Client: A phenylalanine ringed by nonpolar binder side chains marks this site on Serine/arginine repetitive matrix protein 1.

The target is: MDAGFFRGTSAEQDNRFSNKQKKLLKQLKFAECLEKKVDMTKVNLEVIKPWITQRVTEILGFEDDVVIEFIFNQLEEKNPDSKMMQINLTGFLNGKNAREFMRDLWPLLLSAQENIAGIPTRLPGAEEGGDQNRDR

The starting 69-residue minibinder is: QSEKRRSRIKRFLLQLLPIFMRYPDNPEIFKELMAELEEILKKVGDEDNRRFAIKILKLMRRMRARAAQ

The two are predicted to dock like this:
Amino acid sequence: MDAGFFRGTSAEQDNRFSNKQKKLLKQLKFAECLEKKVDMTKVNLEVIKPWITQRVTEILGFEDDVVIEFIFNQLEEKNPDSKMMQINLTGFLNGKNAREFMRDLWPLLLSAQENIAGIPTRLPGAEEGGDQNRDR
Amino acid sequence: QSEKRRSRIKRFLLQLLPIFMRYPDNPEIFKELMAELEEILKKVGDEDNRRFAIKILKLMRRMRARAAQ
């Protein structure tokens, strides 16, 4: 058995996967906001997580913990790679949904990092909250 | 970051699963990643991590079945 990251992480194997990701980078459209870096040490991610859960659930039509946890873990990095995140989300959500989700998410992160409390100026859904589903 | 704690399932989630999700019809990728996930399941003792790994396994099987159509 040849494992991916367990698969020896050789430069040869990394290049194979990296080339596929580079091809997708050329094919995908990225919103202009994704060019701006986010410093997650300035962002209160815990305030944004409910919005992420709700937005992904709206897109999918059901709550998918795998997709939600993937997003949370990507945002644990100090400087998440926004374009790579969209590329990875394309498999979970499809290309249109991944692009729209990132276009909604990134401005929230950018706004949050400019706020002293690390909270975006306006959090979509804060007025009523998602009253469609209870949490898990 | 937290590679020493549950790093194997976290690495699977972050680095391997997205590759499969983009190429769900590739039988070699599916076979290799299922084998890795099964090894994780054999060794994981934490119930929450085990349940999460099972959710990943179910997602992969669903996507594989859809790709075969």

Consultant: That is target Phe92, which meets binder helices 1 and 3. All structures and outcomes here are computed, with no experimental check. Mutations are always in the binder, and the residues they touch are the target's.

Client: The first step makes Q15D in helix 1 and K55R in helix 3. Gln15 has no steady partner; Lys55 pairs with Asp65.

Consultant: The predicted effect is negative. Asp15 hydrogen-bonds to Asn73, and Arg55 reaches Asp64, Asp65 and Val66, but the binder sits differently, which may offset those gains.

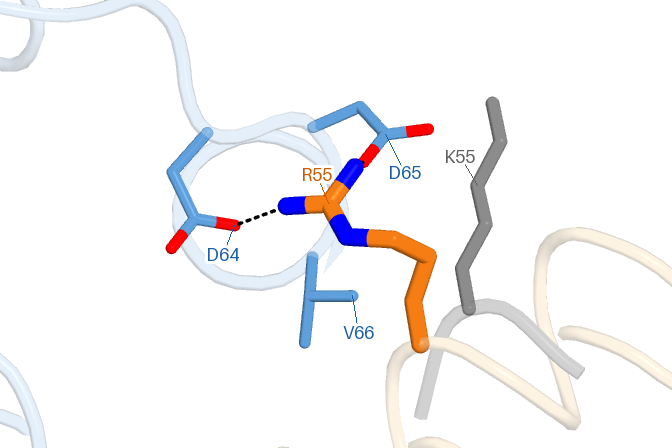
K55R with target Asp64, Asp65 and Val66 (old side chain gray, new orange, target blue). Only one of the repeated predictions is pictured each time, with dashes for its possible hydrogen bonds; only those that persist from model to model count as bonds in the text.

Client: What about I19E, R22M and Y23F, around the end of helix 1? The old residues touch Phe17, Leu24 and Lys20, respectively.

Consultant: This design is predicted to bind more tightly and becomes the incumbent. In a shifted pose, all three meet Phe17; Met22 also touches Gln21 and Ile87, and Phe23 touches Arg16 and Lys20. Less positive charge and more nonpolar surface may suit an aromatic ring flanked by basic residues.

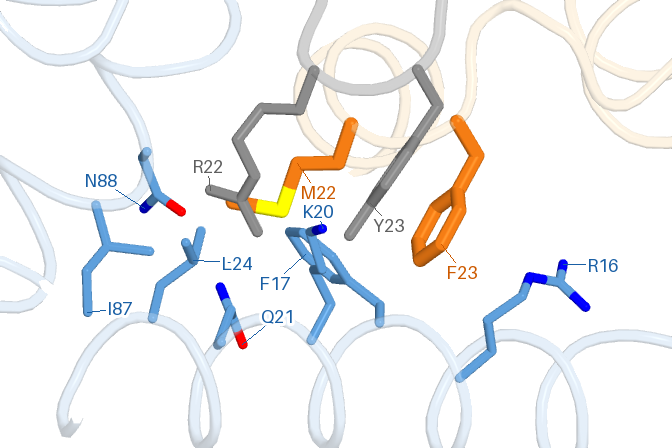
R22M and Y23F with target Arg16, Phe17, Lys20 and Gln21.

Client: And R6I, L14F and L59F? Loop residue Arg6 is unengaged, Leu14 rests on Phe70 and Asn73, and Leu59 on Val66 and Phe92.

Consultant: They are predicted to impair binding. Phe59 adds Asp64 and Val67, while Phe14 leaves Phe70 for Gln74 and Glu77, with a backbone hydrogen bond to Asn73. Losing that nonpolar partner may be costly.

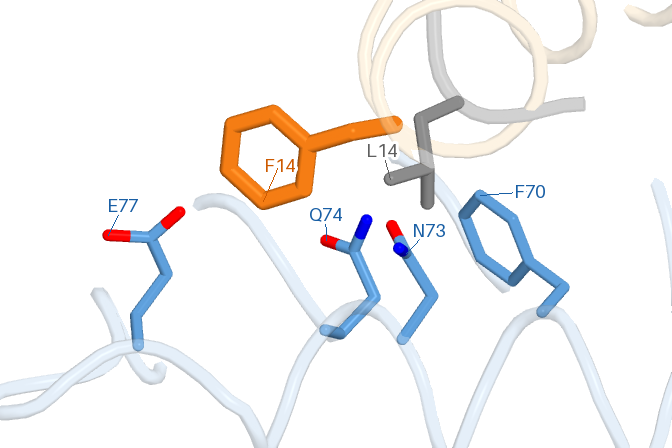
L14F with target Phe70, Asn73, Gln74 and Glu77.

Client: Suppose L14F and L59F come with E32H, in helix 2, where Glu32 touches Thr9?

Consultant: That is inferior by the score. The binder shifts, His32 finds no partner, and Phe14 again leaves Phe70, perhaps fitting less easily than leucine.

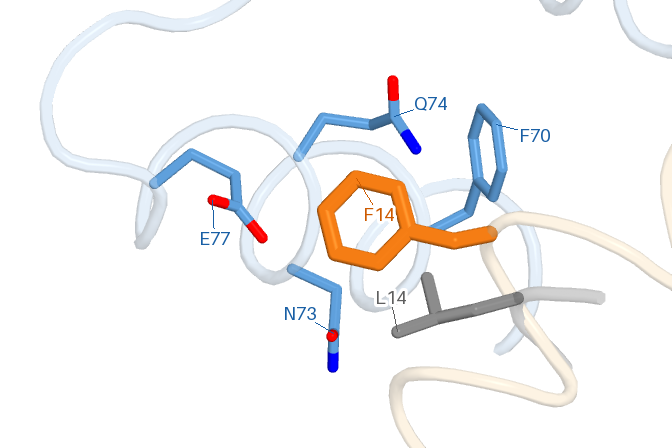
L14F beside target Phe70, Asn73, Gln74 and Glu77.

Client: And just L14F and E32H, from the same contacts?

Consultant: It is predicted to bind far more weakly, with no reliable placement to interpret. Only L59F separates this from the previous step, so Phe59 appears helpful in that background.

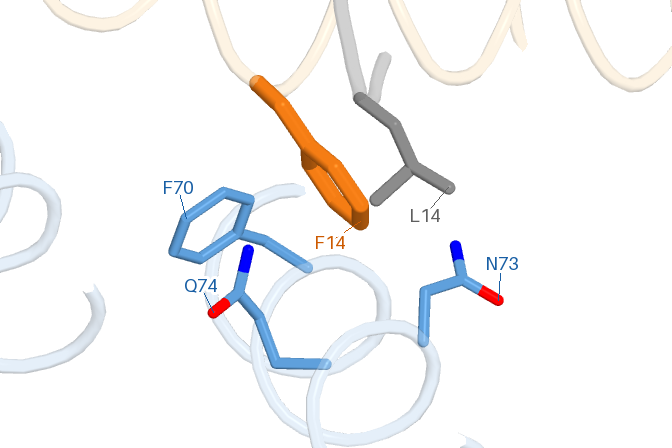
L14F with target Phe70, Asn73 and Gln74.

Client: What if L14F accompanies R11K in helix 1? Arg11 has no lasting contact.

Consultant: The predicted effect is strongly negative. Lys11 pairs with Glu77 and Phe14 keeps leucine's partners, but binder Lys10 loses Glu76 and Leu13 loses Glu69 and Phe70. The shifted pose may be responsible.

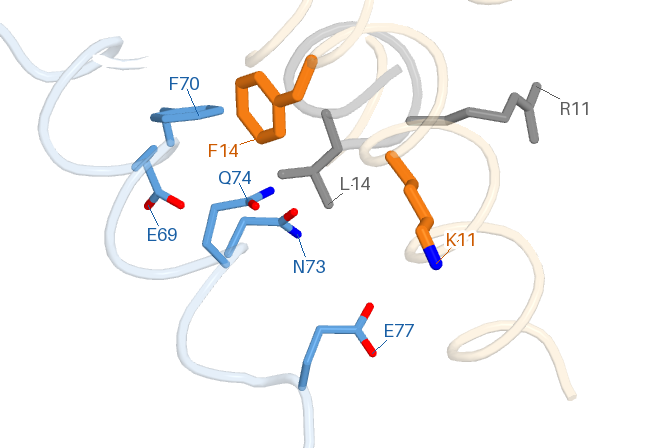
L14F and R11K with target Phe70, Asn73 and Glu77.

Client: Next come K10Q, M21I and, in helix 2, I29N. Lys10 contacts Asn73 and Glu76, Met21 covers Gly91 and Phe92, and Ile29 grazes Gln13.

Consultant: Weaker binding is predicted. Ile21 keeps its partners, but Gln10 and Asn29 have none. Binder Arg6 takes over Lys10's contacts, so lost packing at binder Leu13 and Phe52 may matter more.

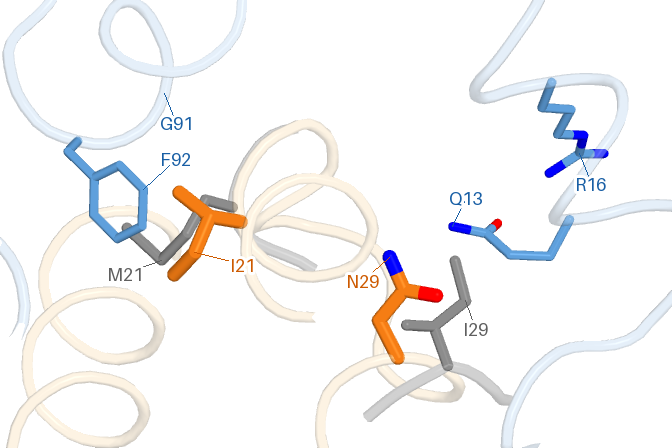
M21I and I29N with target Gln13, Arg16, Gly91 and Phe92.

Client: How about R11K with E32H, replacing the unengaged arginine and the glutamate on Thr9?

Consultant: The pair is inferior by the score. Lys11 pairs with Glu76 and His32 meets Arg7 and Gly8, but binder Lys10 loses Asn73 and Glu76. The new salt bridge seems merely to replace an old one.

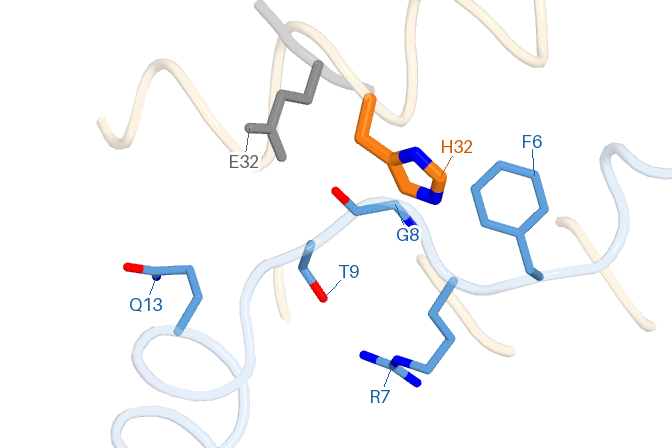
E32H with target Arg7, Gly8 and Thr9.

Client: And N26S, K55R and L59F? Loop residue Asn26 brushes Arg16, Lys55 pairs with Asp65, and Leu59 lies against Val66 and Phe92.

Consultant: These are predicted to improve binding, and all carry forward. Phe59 spans Asp64, Val66, Val67 and Phe92, while Ser26 and Arg55 make only glancing contacts. The larger ring plausibly fills this mostly nonpolar patch better, though this step does not isolate it.

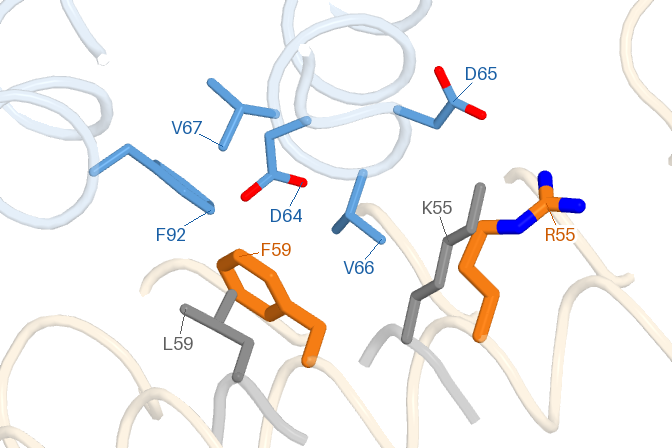
L59F and K55R with target Asp64, Asp65, Val66, Val67 and Phe92.

Client: What of P18Y, M22R and E36I? In helix 1, Pro18 touches Phe70 and Asn88, and Met22 touches Phe17, Lys20 and Gln21. Glu36, in helix 2, skims Phe6.

Consultant: The design is predicted to bind much more weakly. The pose moves, Tyr18 keeps only Phe70, and Ile36 is unengaged. Arg22 trades methionine's packing for backbone hydrogen bonds with Asn15 and Ser18, probably a poor exchange.

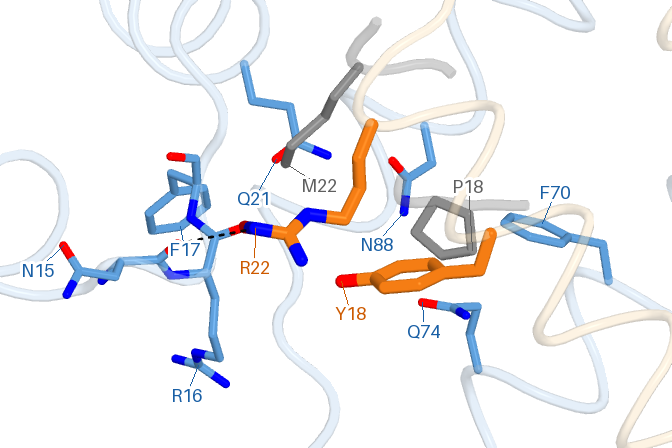
M22R and P18Y with target Asn15, Phe17, Gln21, Phe70 and Asn88, the old binder overlaid on the new pose.

Client: Then E28D and R62Y? Glu28 in helix 2 grazes Gln13; Arg62 in helix 3 pairs with Asp64.

Consultant: By the score, that is far inferior. Neither replacement holds a contact, and the lost salt bridge may contribute.

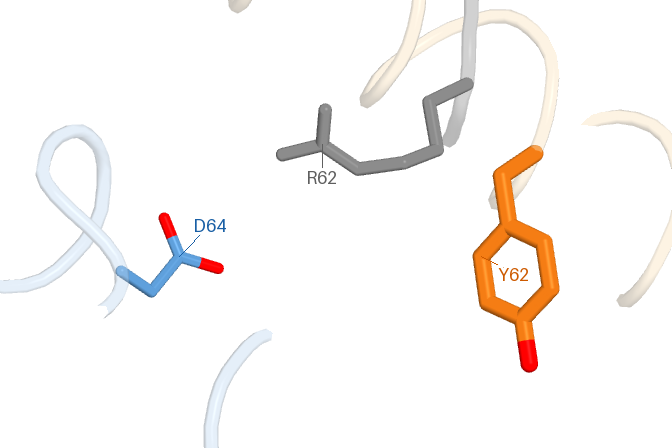
R62Y with target Asp64.

Client: Now P18G and R64Y. Pro18 sits against Phe70 and Asn88, while binder Arg64, in helix 3, has no partner.

Consultant: The result is superior by the score and becomes the incumbent. Gly18 only brushes Phe70 and Tyr64 stays free, but the binder resettles: Phe12 gains Arg7, Ile29 gains Phe17, and Glu32 pairs with Arg16, although Arg62 loses Asp64. Removing proline's ring may permit that movement.

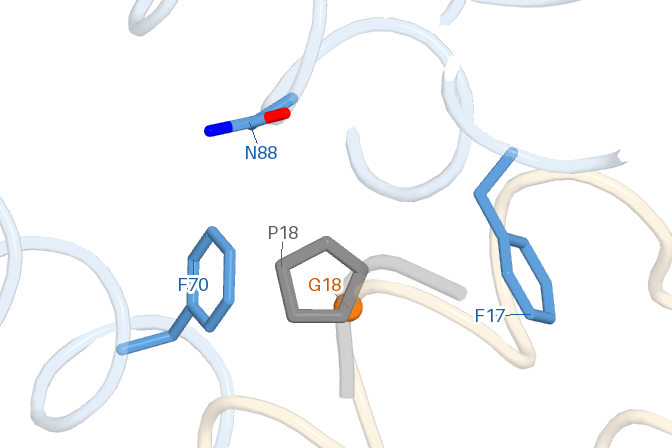
P18G with target Phe17, Phe70 and Asn88.

Client: How does L14F fare here, with P27K? Leu14 now touches Glu69, Phe70 and Asn73; Pro27, in helix 2, is unengaged.

Consultant: The predicted effect is negative. Both positions keep their contacts unchanged, so the cause is unclear, though binder Met22 loses a backbone hydrogen bond to Lys20 and Phe52 loses Glu69.

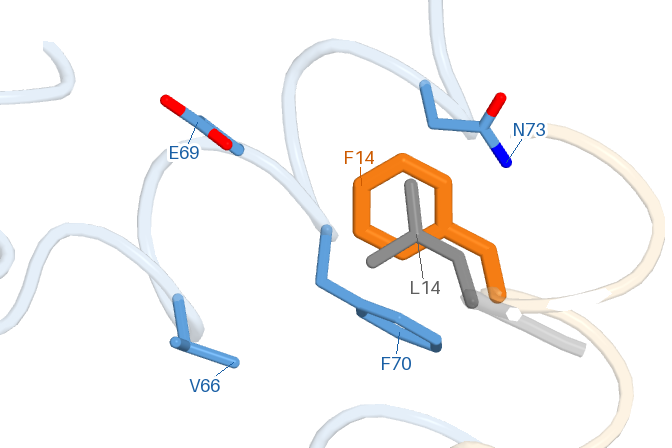
L14F with target Val66, Glu69, Phe70 and Asn73.

Client: And R5Q with E28L? Loop residue Arg5 has no partner; Glu28 now pairs with Arg16.

Consultant: Predicted binding is essentially unchanged, and the incumbent stays. Leu28 only skims Arg16, suggesting that salt bridge is dispensable.

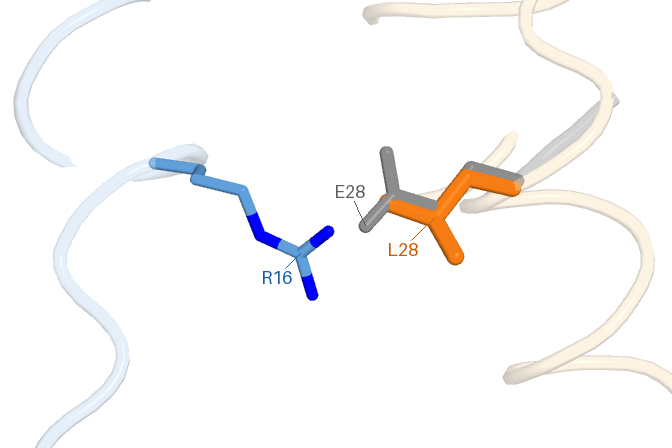
E28L with target Arg16.

Client: What about L14F, L33A and A68L? Leu14 has the same partners, Leu33 in helix 2 grazes Arg7, and Ala68 in helix 3 is free.

Consultant: The score is about level, so nothing carries forward. Phe14 keeps leucine's partners; Ala33 and Leu68 have none. Binder Met22 and Phe52 suffer the same losses as before, perhaps offset by Arg55 reaching Glu69 and Phe59 reaching Asp64.

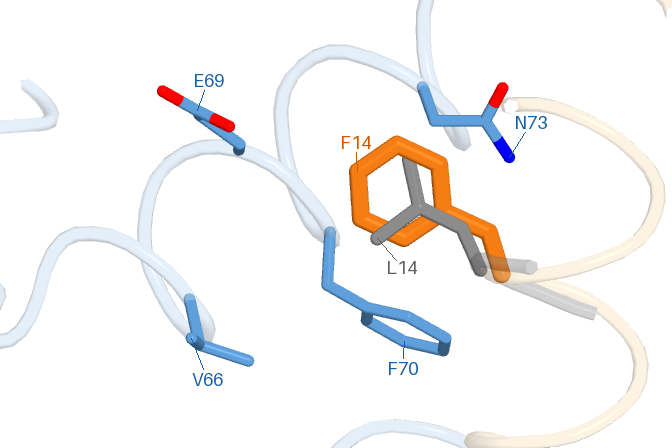
L14F beside target Val66, Glu69, Phe70 and Asn73.

Client: Consider E19D, F23T and I29L. All three old residues touch Phe17; Glu19 also pairs with Arg7, and Phe23 meets Arg16 and Lys20.

Consultant: They are predicted to impair binding severely. In a shifted pose, Asp19 keeps Phe17 but loses Arg7, Thr23 just brushes Lys20, and Leu29 disengages. Shorter or differently branched side chains probably cover this patch poorly.

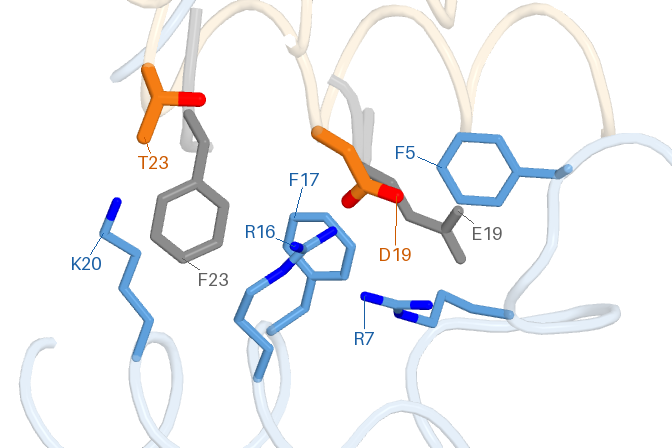
E19D and F23T with target Arg7, Arg16, Phe17 and Lys20.

Client: And K4N, F12H and F23I? Loop residue Lys4 is free, Phe12 in helix 1 lies on Ala3, Phe6 and Arg7, and Phe23 on Arg16, Phe17 and Lys20.

Consultant: Far weaker binding is predicted, and no dependable pose emerges. Losing both phenylalanines is a plausible cause, but their shares cannot be separated.

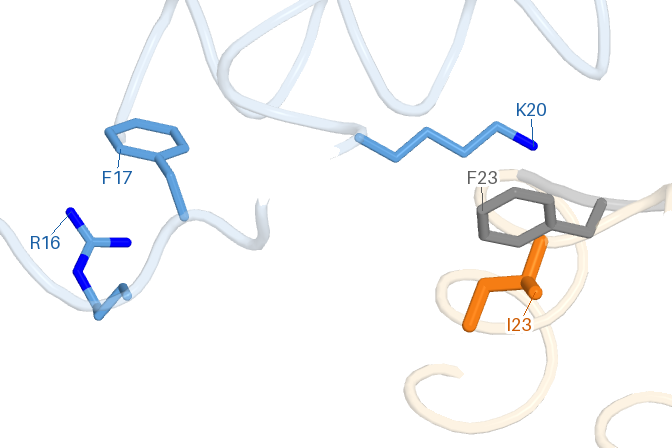
F23I with target Arg16, Phe17 and Lys20.

Client: Which design is best overall?

Consultant: The one carrying P18G, I19E, R22M, Y23F, N26S, K55R, L59F and R64Y. It has a confidently modelled interface and is predicted to bind far more tightly than the start.

Its sequence is: QSEKRRSRIKRFLLQLLGEFMMFPDSPEIFKELMAELEEILKKVGDEDNRRFAIRILKFMRRMYARAAQ

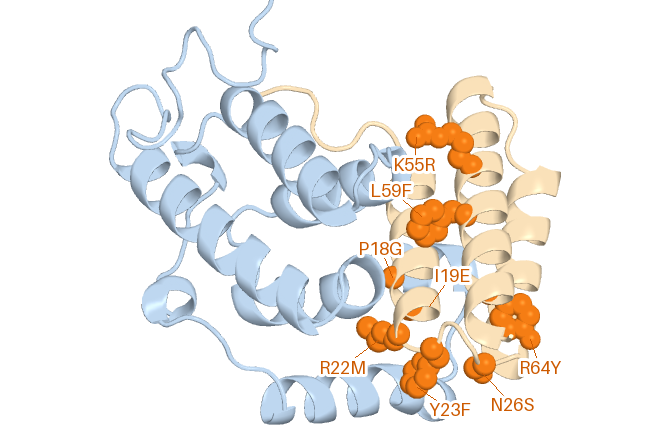
The final complex, with the target pale blue, the binder pale orange and changed side chains as orange spheres.

Client: What does this target want from a binder?

Consultant: The predictions favor nonpolar cover for its phenylalanines: binder Met22, Phe23 and Ile29 around Phe17; Leu17, Met21 and Phe59 on Phe92; Leu14 on Phe70; and Ile9 and Phe12 on Phe6. They also favor complementary charges nearby, with binder Glu19 and Glu36 facing Arg7, Glu32 facing Arg16, and Arg55 facing Asp65. Glycine at binder position 18 appears to suit this arrangement.

Because mutations come in groups, the cautions are inferences. Avoid shrinking binder Phe12, Glu19 or Phe23, or combining a bulky residue at 18 with arginine at 22. Keep leucine at 14, where phenylalanine is sometimes tolerated but never part of a predicted improvement.